# An antibody Fv against a rhodanese-like protein from Methanocella

## The starting design

The target was a predicted rhodanese-like protein of the thiosulfate sulfurtransferase family from Methanocella, possibly a single domain of it. All structures and binding effects described here were computed, and experiments might show something different.

Target sequence: MQELQVRRMSIEELKKRMKLEKPFILADARDIDSYDSSHIPGAIPIPVDEVDQLAEGYDRDMDIITYCSSYECTASTAAAKAFLKKGFRNVWDYKGGLQEWQEQGNPLESNK

Starting Fv: VH: QVQLQESGPGLVKPSETLSLTCTVSGYSIISGLSWNWIRQPFGKGLEWMGYIRYKDITYFNPSLKNRVTISRDTSKNQFSLKLSSVTAADTAVYYCARRLPLGQFDYWGQGTTVTVSS VL: DIQMTQSPSSLSASVGDRVTITCRASQDINDYLNWYQQKPGKAPKLLIYYASYLWSGVPSRFSGSGSGTDYTFTISSLQPEDIATYFCQQAYSLPATFGGGTKLEIK

This is the structural model for those sequences.
């Protein structure tokens, strides 16, 4: 299998994307308990093993941005590759993750 | 194009429950965005009441003292407000609105007036 | 809760005037500040988000500035169609909170 190329997105690019009217999916690739504790505003939980199911409801031209806990976390890249394998054309990996988002003083959402 | 439209009774008796529905077209409410209720008493400011979002997660303005419930029907692409134990102070124009990730409300319904009166 | 103090509460100006409206937050909101226009009998309309970014389709005479706790909304050259009430809203924390509004009238 040829290695999929995942485009990266900086925090500045993510914020720029969040300023646009165009809809996108912000996918939190962490487990549900981590998502419930805190997450980037507008994120939905999409663990890697749920991508196939959740992808069924989205247009393949939908913009997908994945993230996880930090730059070292690999789950966001794995989720992004899963979306690419499902035929999504616009997929980015925000590698700075929740840690960078918090360090820059940005707001979080929580389910607790 | 995205459209939001409020519907429900315009007159509610004191102590009863106010119930409104917002119908959303042109965008799925099962996305990660939040779906909000905001009200405005006549000649006064805007008060955010609460939202519902992905997995039926809700958050309500503490100022409303647990009187608010927000729910959704994803098969109809609708979300709804219930406000219990209403008084004349709950007379207002009620708006539904979509909130983007940076916290702005980009699409609003046209608003529906609810009067609380005997 | 973050309280938003908006001033002035009302303002009267002539066509072509520069109009300035301010909002002060009760704490630092890190540029998470939006501005809305509301015409009588209508829902609010988003004009400015994240302190200074113009929303799509909004005329360039509208602008926003500020940081920390102090934010300013400006109309560079007032037009007759700008008669409305203007609101700020902080997006830093929940509950979302709005300024009290500024009613703008044309002389």
């Amino acid at each position: 299998m040829q290695e999929l190329q995942v485009r990266r997105m900086s925090i500045e690019e993510l914020k720029k994307r969040m300023k646009l009217e165009k809809p996108f999916i912000l996918a939190d690739a962490r487990d549900i308990d981590s998502y419930d504790s805190s997450h980037i505003p507008g994120a939905i939980p999409i663990p890697v093993d749920e991508v196939d199911q959740l992808a069924e409801g989205y247009d393949r031209d939908m913009d997908i941005i994945t993230y996880c806990s930090s730059y070292e976390c690999t789950a966001s890249t794995a989720a992004a590759k899963a979306f690419l394998k499902k035929g999504f054309r616009n997929v980015w990996d925000y590698k700075g993750g929740l840690q960078e988002w918090q360090e820059q003083g940005n707001p979080l959402e929580s389910n607790k | 194009q995205v459209q939001l439209q409020e519907s429900g009774p315009g007159l509610v008796k004191p102590s009863e429950t106010l119930s409104l529905t917002c119908t959303v077209s042109g965008y799925s409410i099962i996305s990660g965005l939040s779906w909000n209720w905001i009200r405005q008493p006549f000649g006064k400011g805007l008060e955010w009441m609460g939202y519902i979002r992905y997995k039926d997660i809700t958050y309500f303005n503490p100022s409303l003292k647990n009187r608010v419930t927000i729910s959704r029907d994803t098969s109809k692409n609708q979300f709804s407000l219930k406000l219990s134990s209403v008084t004349a102070a709950d007379t207002a124009v009620y708006y539904c609105a979509r909130r983007l990730p940076l916290g702005q409300f980009d699409y609003w319904g046209q608003g529906t007036t609810v009067t609380v009166s005997s | 809760d973050i309280q938003m103090t908006q001033s002035p509460s009302s303002l009267s100006a002539s066509v072509g005037d520069r109009v300035t409206i301010t909002c002060r937050a009760s704490q630092d909101i890190n540029d998470y500040l939006n501005w809305y226009q509301q015409k009588p009998g209508k829902a609010p309309k988003l004009l400015i988000y994240y302190a200074s970014y113009l929303w799509s389709g909004v005329p360039s005479r509208f602008s926003g500035s500020g940081s920390g706790t102090d934010y300013t909304f400006t109309i560079s050259s007032l037009q007759p169609e700008d008669i409305a009430t203007y609101f700020c809203q902080q997006a830093y924390s929940l509950p979302a909170t709005f300024g009290g509004g500024t009613k703008l009238e044309i002389k």

Numbering runs sequentially along each chain. Binder residues are marked VH or VL, and unmarked residues belong to the target.

In the starting model, VH Arg53 in CDR-H2 hydrogen-bonded to Tyr35, His39 and Asn111 and formed a salt bridge with Glu109, while VH Tyr54 lay against Ile44 and Pro45. In CDR-H3, VH Pro101 met Met18 and Phe24, and VH Leu102 met Met18 and Lys19. VL Tyr49, Tyr50 and Tyr53 surrounded the helical residue Lys19, and VL Trp55 rested on Glu21. VL Asn30 and Tyr32 in CDR-L1 engaged the loop from Gly105 to Pro107.

Each mutant was built from the best design so far, called the parent, and compared with it.

## CDR-H2 and the surrounding loops

The VH R53S + VL Y50R mutant probably bound far less strongly than the starting design. It could not be placed reliably on the target. Serine is too short to reproduce the hydrogen bonds and salt bridge of VH Arg53, and the CDR-L2 edit replaced a ring lying against Lys19 with a like charge. Either could have been responsible.

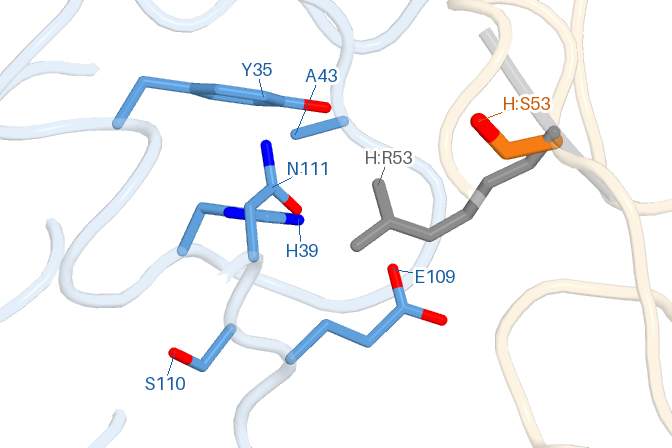
VH R53S, overlaid on the parent's pose near Tyr35, His39, Glu109 and Asn111, with the old side chain gray, the new one orange and target residues blue. In every panel, a dashed line is a polar contact in that particular model; only those that persist from model to model count as bonds in the text.

The VH Y54S + VL S56T mutant was predicted to bind the target worse. VH Ser54 still touched Ile44 but no longer reached Pro45, while VL position 56 in CDR-L2 only grazed Glu21 with either residue. New contacts appeared nearby, including a hydrogen bond from VH Lys55 to the Pro45 backbone, but VH Arg53 lost its bond to Asn111. Reduced cover of a nonpolar patch was a plausible cause, although the two edits were not separated.

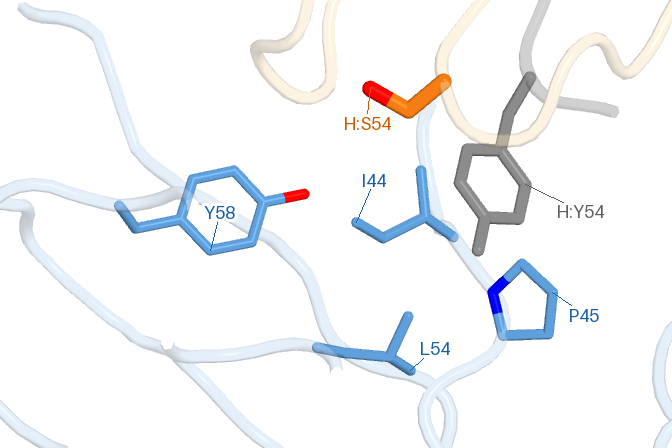
VH Y54S beside Ile44, Pro45, Leu54 and Tyr58.

The affinity of the VH Y54I mutant probably also sank below the parent's. The isoleucine contacted Ile44 and Tyr58, leaving Pro45 to VH Ile57. VH Arg53 again lost Asn111, this time gaining a bond to the Ala43 backbone. This single edit suggested that hydrophobicity was not enough here, and that the shape or hydroxyl of tyrosine mattered.

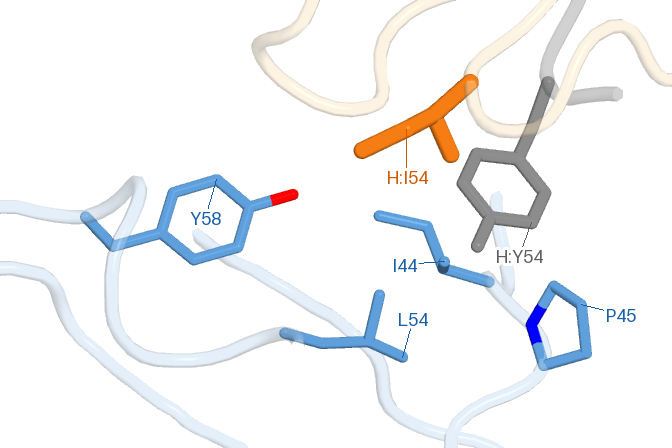
VH Y54I with Ile44, Pro45, Leu54 and Tyr58.

Introducing VH Y54F + VH L102Q sharply lowered predicted binding. No dependable pose emerged. Phenylalanine kept the ring that had covered Ile44 and Pro45 but lacked the hydroxyl, and glutamine put a polar amide where leucine had met Met18 and Lys19. The second change was chemically the larger, but the pair left open whether phenylalanine could stand in for tyrosine.

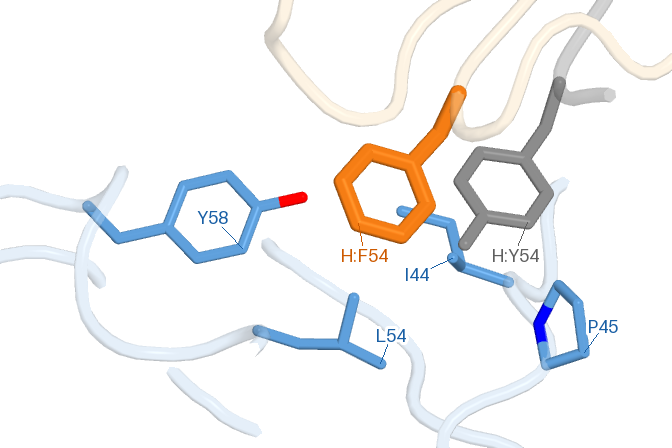
VH Y54F near Ile44, Pro45, Leu54 and Tyr58.

With the parent as the baseline, VH G32N greatly lowered computed affinity. This CDR-H1 glycine had only brushed Gly42 and Ile44, yet the mutant's position on the target became uncertain. There may have been no room for a side chain, or the loop may have needed a backbone conformation that glycine adopts most easily.

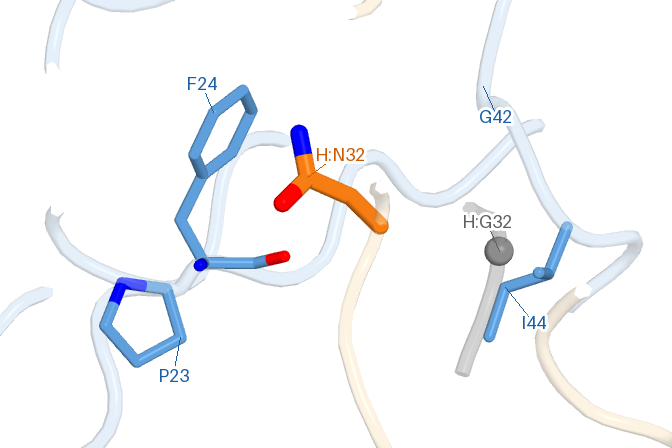
VH G32N facing Pro23, Phe24, Gly42 and Ile44.

## The VL side of the interface

With VL S56W + VL A91G in place, predicted binding fell steeply. The model offered no trustworthy complex. VL Ser56 had lain at the edge of Glu21 and VL Ala91, in CDR-L3, at the edge of Pro107, so lost contacts explained little. A bulky tryptophan might have crowded the rim, or glycine might have loosened CDR-L3.

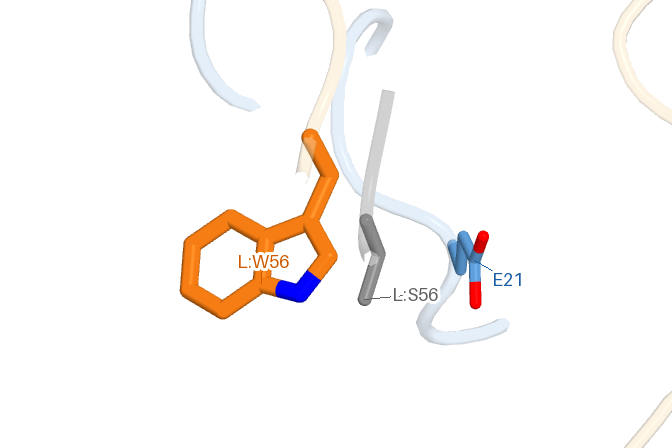
VL S56W next to Glu21.

The VL Y49I mutant probably bound much more strongly, and it became the parent. The tyrosine at this framework position had leaned on Lys19 and hydrogen-bonded to its backbone. Isoleucine kept the packing, gave up the bond and added no new contact, so the contacts did not explain the size of the gain. A smaller aliphatic side chain may have suited the hydrocarbon stem of Lys19 and let the neighboring residues settle better.

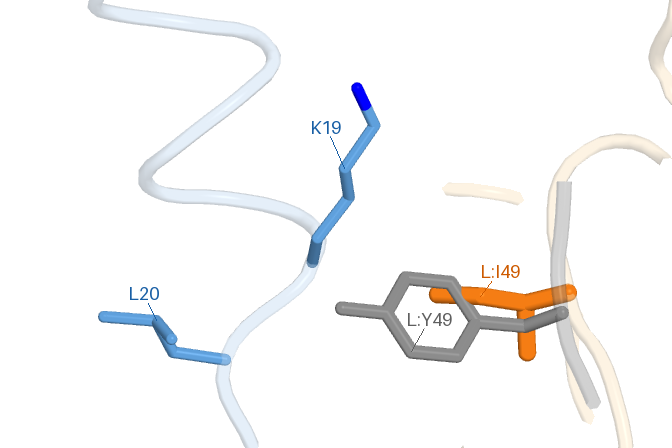
VL Y49I against Lys19 and Leu20.

The VL N30K mutant was predicted to bind about as well as this new parent, and the edit was not kept. The CDR-L1 asparagine had hydrogen-bonded to the backbone of Gln104 and Gly105, whereas lysine only skimmed Gly105. VL Tyr32 lost its packing with Asn106, and VL Tyr50 its bond to Lys15. Gains on the other chain may have compensated: the VH Ile30 backbone bonded to Tyr58, VH Leu33 met Pro23 and VH Tyr54 reached Leu54.

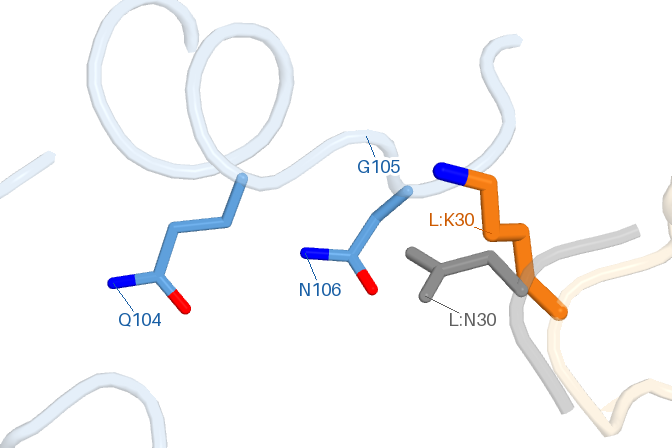
VL N30K beside Gln104, Gly105 and Asn106.

The affinity of the VL Y92G mutant probably dropped far below the parent's. In CDR-L3, the tyrosine had rested on Pro107, and glycine left only glancing contact with Pro107, Leu108 and Glu109. Aromatic rings pair well with proline rings, and removing that pairing was a likely cause.

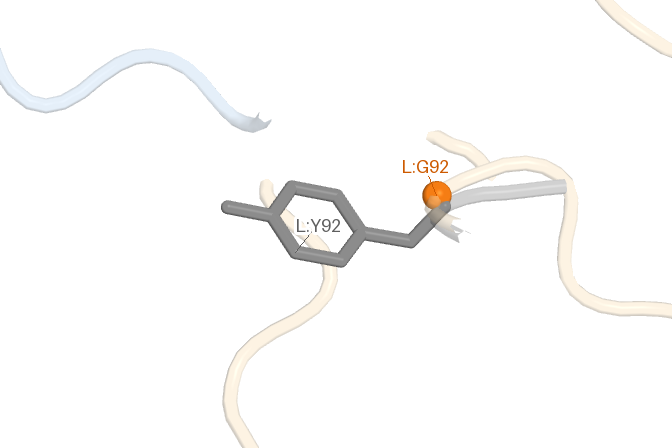
VL Y92G, with the parent overlaid on the mutant's pose and no target residue near enough to be drawn.

## Around the Lys19 helix and the Pro107 loop

Introducing VH Q104F + VL I49Y greatly lowered predicted binding. The mutant had no well-defined pose. One edit placed a large ring in CDR-H3, where glutamine had only just reached Met18, and the other restored the original tyrosine beside Lys19. Because the reversion undid a large gain, the effect of the phenylalanine could not be judged separately.

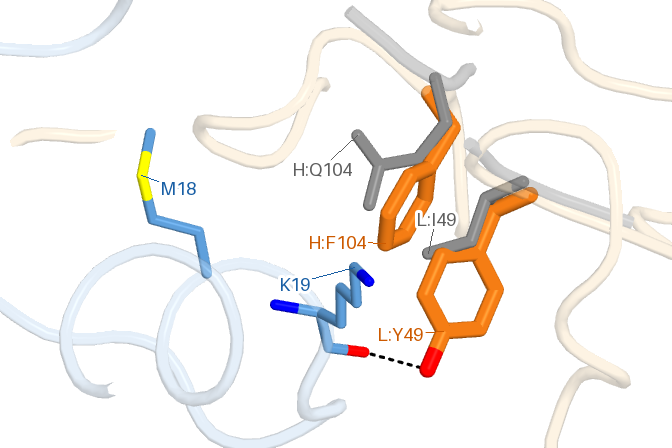
VL I49Y + VH Q104F around Met18 and Lys19.

Relative to the parent, VL Y92R reduced computed affinity by a wide margin. Arginine formed a hydrogen bond to the Gly105 backbone but did not preserve the packing with Pro107. Together with the glycine mutant, this suggested that the site needed a ring over the proline, and that a long side chain with a new polar contact was no substitute.

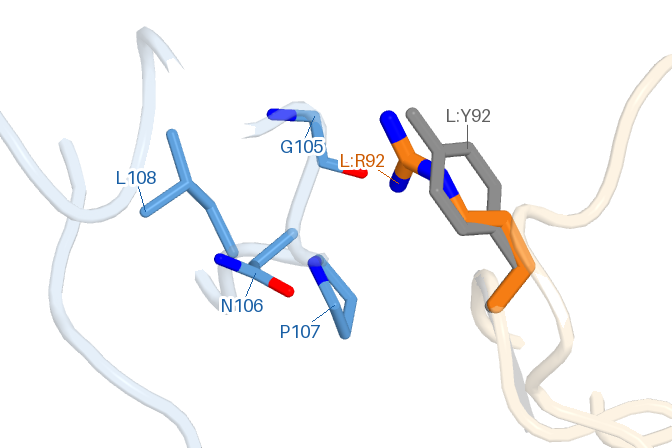
VL Y92R along Gly105, Asn106, Pro107 and Leu108.

With VH Y59R + VL Y50R in place, modelled binding fell heavily. VH position 59 in CDR-H2 made only marginal contact with Ser110 before and after. VL Tyr50, however, had hydrogen-bonded to Lys15 and lain against Lys19, and arginine lost both interactions while bringing a positive charge close to Lys15. Repulsion would fit both mutants carrying VL Y50R, although neither tested it alone.

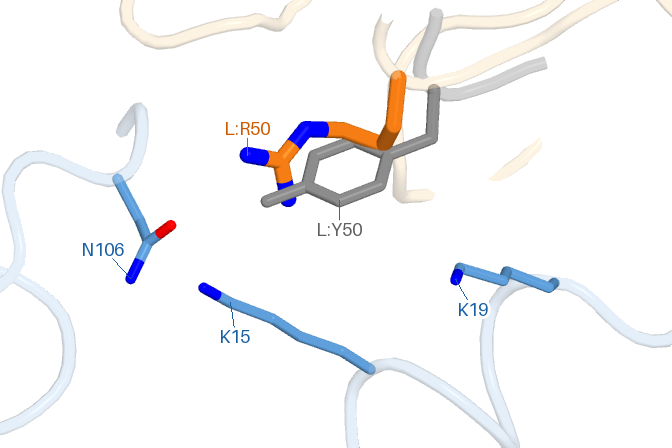
VL Y50R near Lys15, Lys19 and Asn106.

## The VH loops

The VH D106E mutant probably bound as strongly as the parent, which was retained. The CDR-H3 aspartate had sat close to the like charge of Glu21, and glutamate made only faint contact with that residue. VH Tyr54 gained contact with Leu54, and VH Ile57 with Tyr35 and Pro45. Neither these additions nor the exchange of one acid for another appeared to matter much.

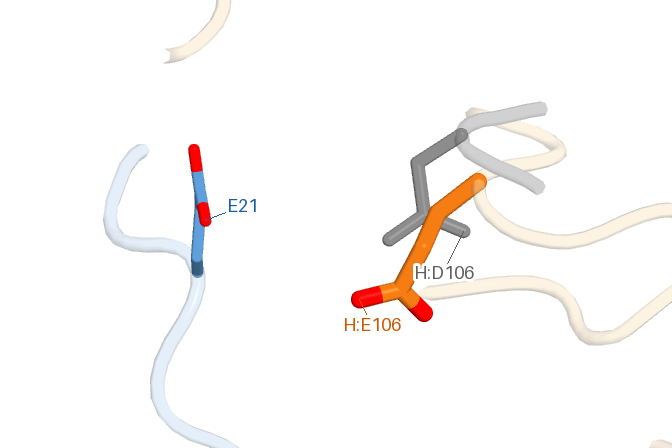
VH D106E opposite Glu21.

The VH R53K mutant was predicted to bind the target better, and it became the parent, carrying VL Y49I with it. In the preceding parent, the arginine had bonded to Tyr35 and the Ala43 backbone but lacked the Glu109 salt bridge seen at the start. Lysine kept Tyr35, bonded to His39 and paired with Glu109. Its compact charged tip may have fitted among these polar groups more easily than the broad guanidinium of arginine.

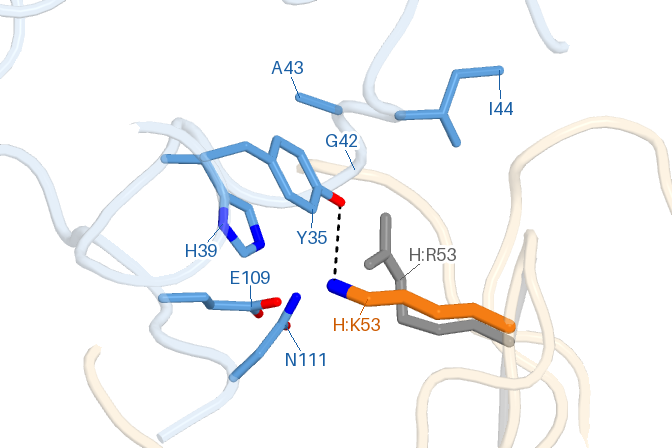
VH R53K among Tyr35, His39, Ala43 and Glu109.

The affinity of the VH R98I + VH L102R mutant probably sank well below the parent's. At the base of CDR-H3, VH Arg98 had lightly touched Glu21 and Pro23, whereas isoleucine made no consistent contact. VH Arg102 retained the packing with Met18 and Lys19 and added a bond to the Lys15 backbone. Elsewhere, VH Lys53 gained a bond to the Ala43 backbone, but contacts were lost between VH Pro101 and Gly42, VL Asn30 and Gln104, and VL Tyr32 and Asn106. Positive charge beside a lysine-rich helix, or lost support for CDR-H3, could have unsettled the fit.

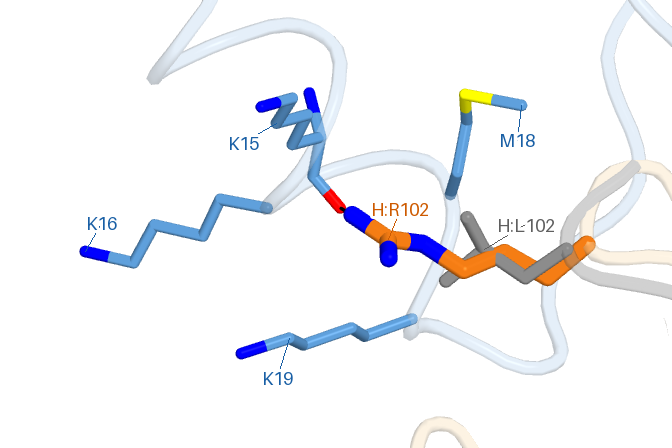
VH L102R against Lys15, Lys16, Met18 and Lys19.

Introducing VH S34D + VH P101F raised predicted binding, and both edits were kept. VH position 34 in CDR-H1 had no stable target contact as either serine or aspartate. VH Phe101 preserved the proline's contacts with Met18, Phe24 and Gly42 and extended to the strand residue Leu26, while VH Tyr59 gained contact with Asn111. Fuller occupation of a hydrophobic site was a reasonable explanation, but an indirect contribution from the aspartate could not be excluded.

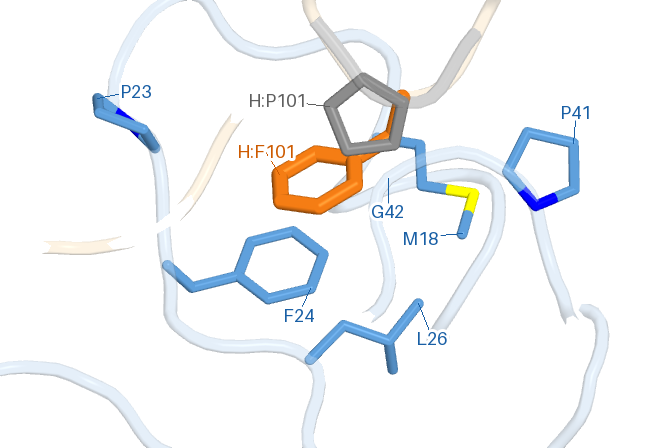
VH P101F among Met18, Phe24, Leu26 and Gly42.

## The resulting complex

The best design overall combined VL Y49I + VH R53K + VH S34D + VH P101F. It was predicted to bind far better than the starting design, and its interface was modelled with confidence.

Final Fv: VH: QVQLQESGPGLVKPSETLSLTCTVSGYSIISGLDWNWIRQPFGKGLEWMGYIKYKDITYFNPSLKNRVTISRDTSKNQFSLKLSSVTAADTAVYYCARRLFLGQFDYWGQGTTVTVSS VL: DIQMTQSPSSLSASVGDRVTITCRASQDINDYLNWYQQKPGKAPKLLIIYASYLWSGVPSRFSGSGSGTDYTFTISSLQPEDIATYFCQQAYSLPATFGGGTKLEIK

In this model VH Lys53 retained only its hydrogen bond to Tyr35, and the salt bridge to Glu109 came from VH Arg99. VH Lys55 formed another salt bridge with Glu50, and VL Ser56 hydrogen-bonded to Glu21.

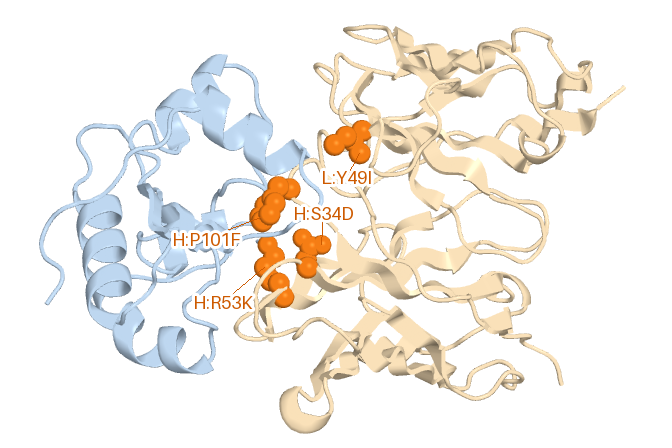
The final complex, with the target pale blue, the binder pale orange and the side chains that differ from the start shown as orange spheres.

## What the target wants from a binder

The predictions favored nonpolar contact with the Met18–Lys19 helix and the adjoining Phe24 and Leu26. Isoleucine was clearly preferred to tyrosine at VL 49. The best design also had leucine at VH 102, tyrosine at VL 50 and phenylalanine at VH 101, the last tested only together with VH Asp34.

On either side of this center, the predictions favored tyrosines: VH Tyr54 over Ile44 and its neighbors, and VL Tyr92 over Pro107. They also favored a positive side chain at VH 53 near Tyr35, His39 and Glu109, with lysine ahead of arginine. Lysine at VL 30 and glutamate at VH 106 were tolerated without predicted benefit.

The models argued against replacing those two flanking tyrosines with nonaromatic residues and against enlarging VH Gly32. Less certainly, since the evidence came from paired edits, they disfavored arginine near Lys15 and Lys19 and polar residues at VH 102. Hydrogen bonds alone were a poor guide, as VL Y49I lost one and improved predicted binding, whereas VL Y92R gained one and weakened it.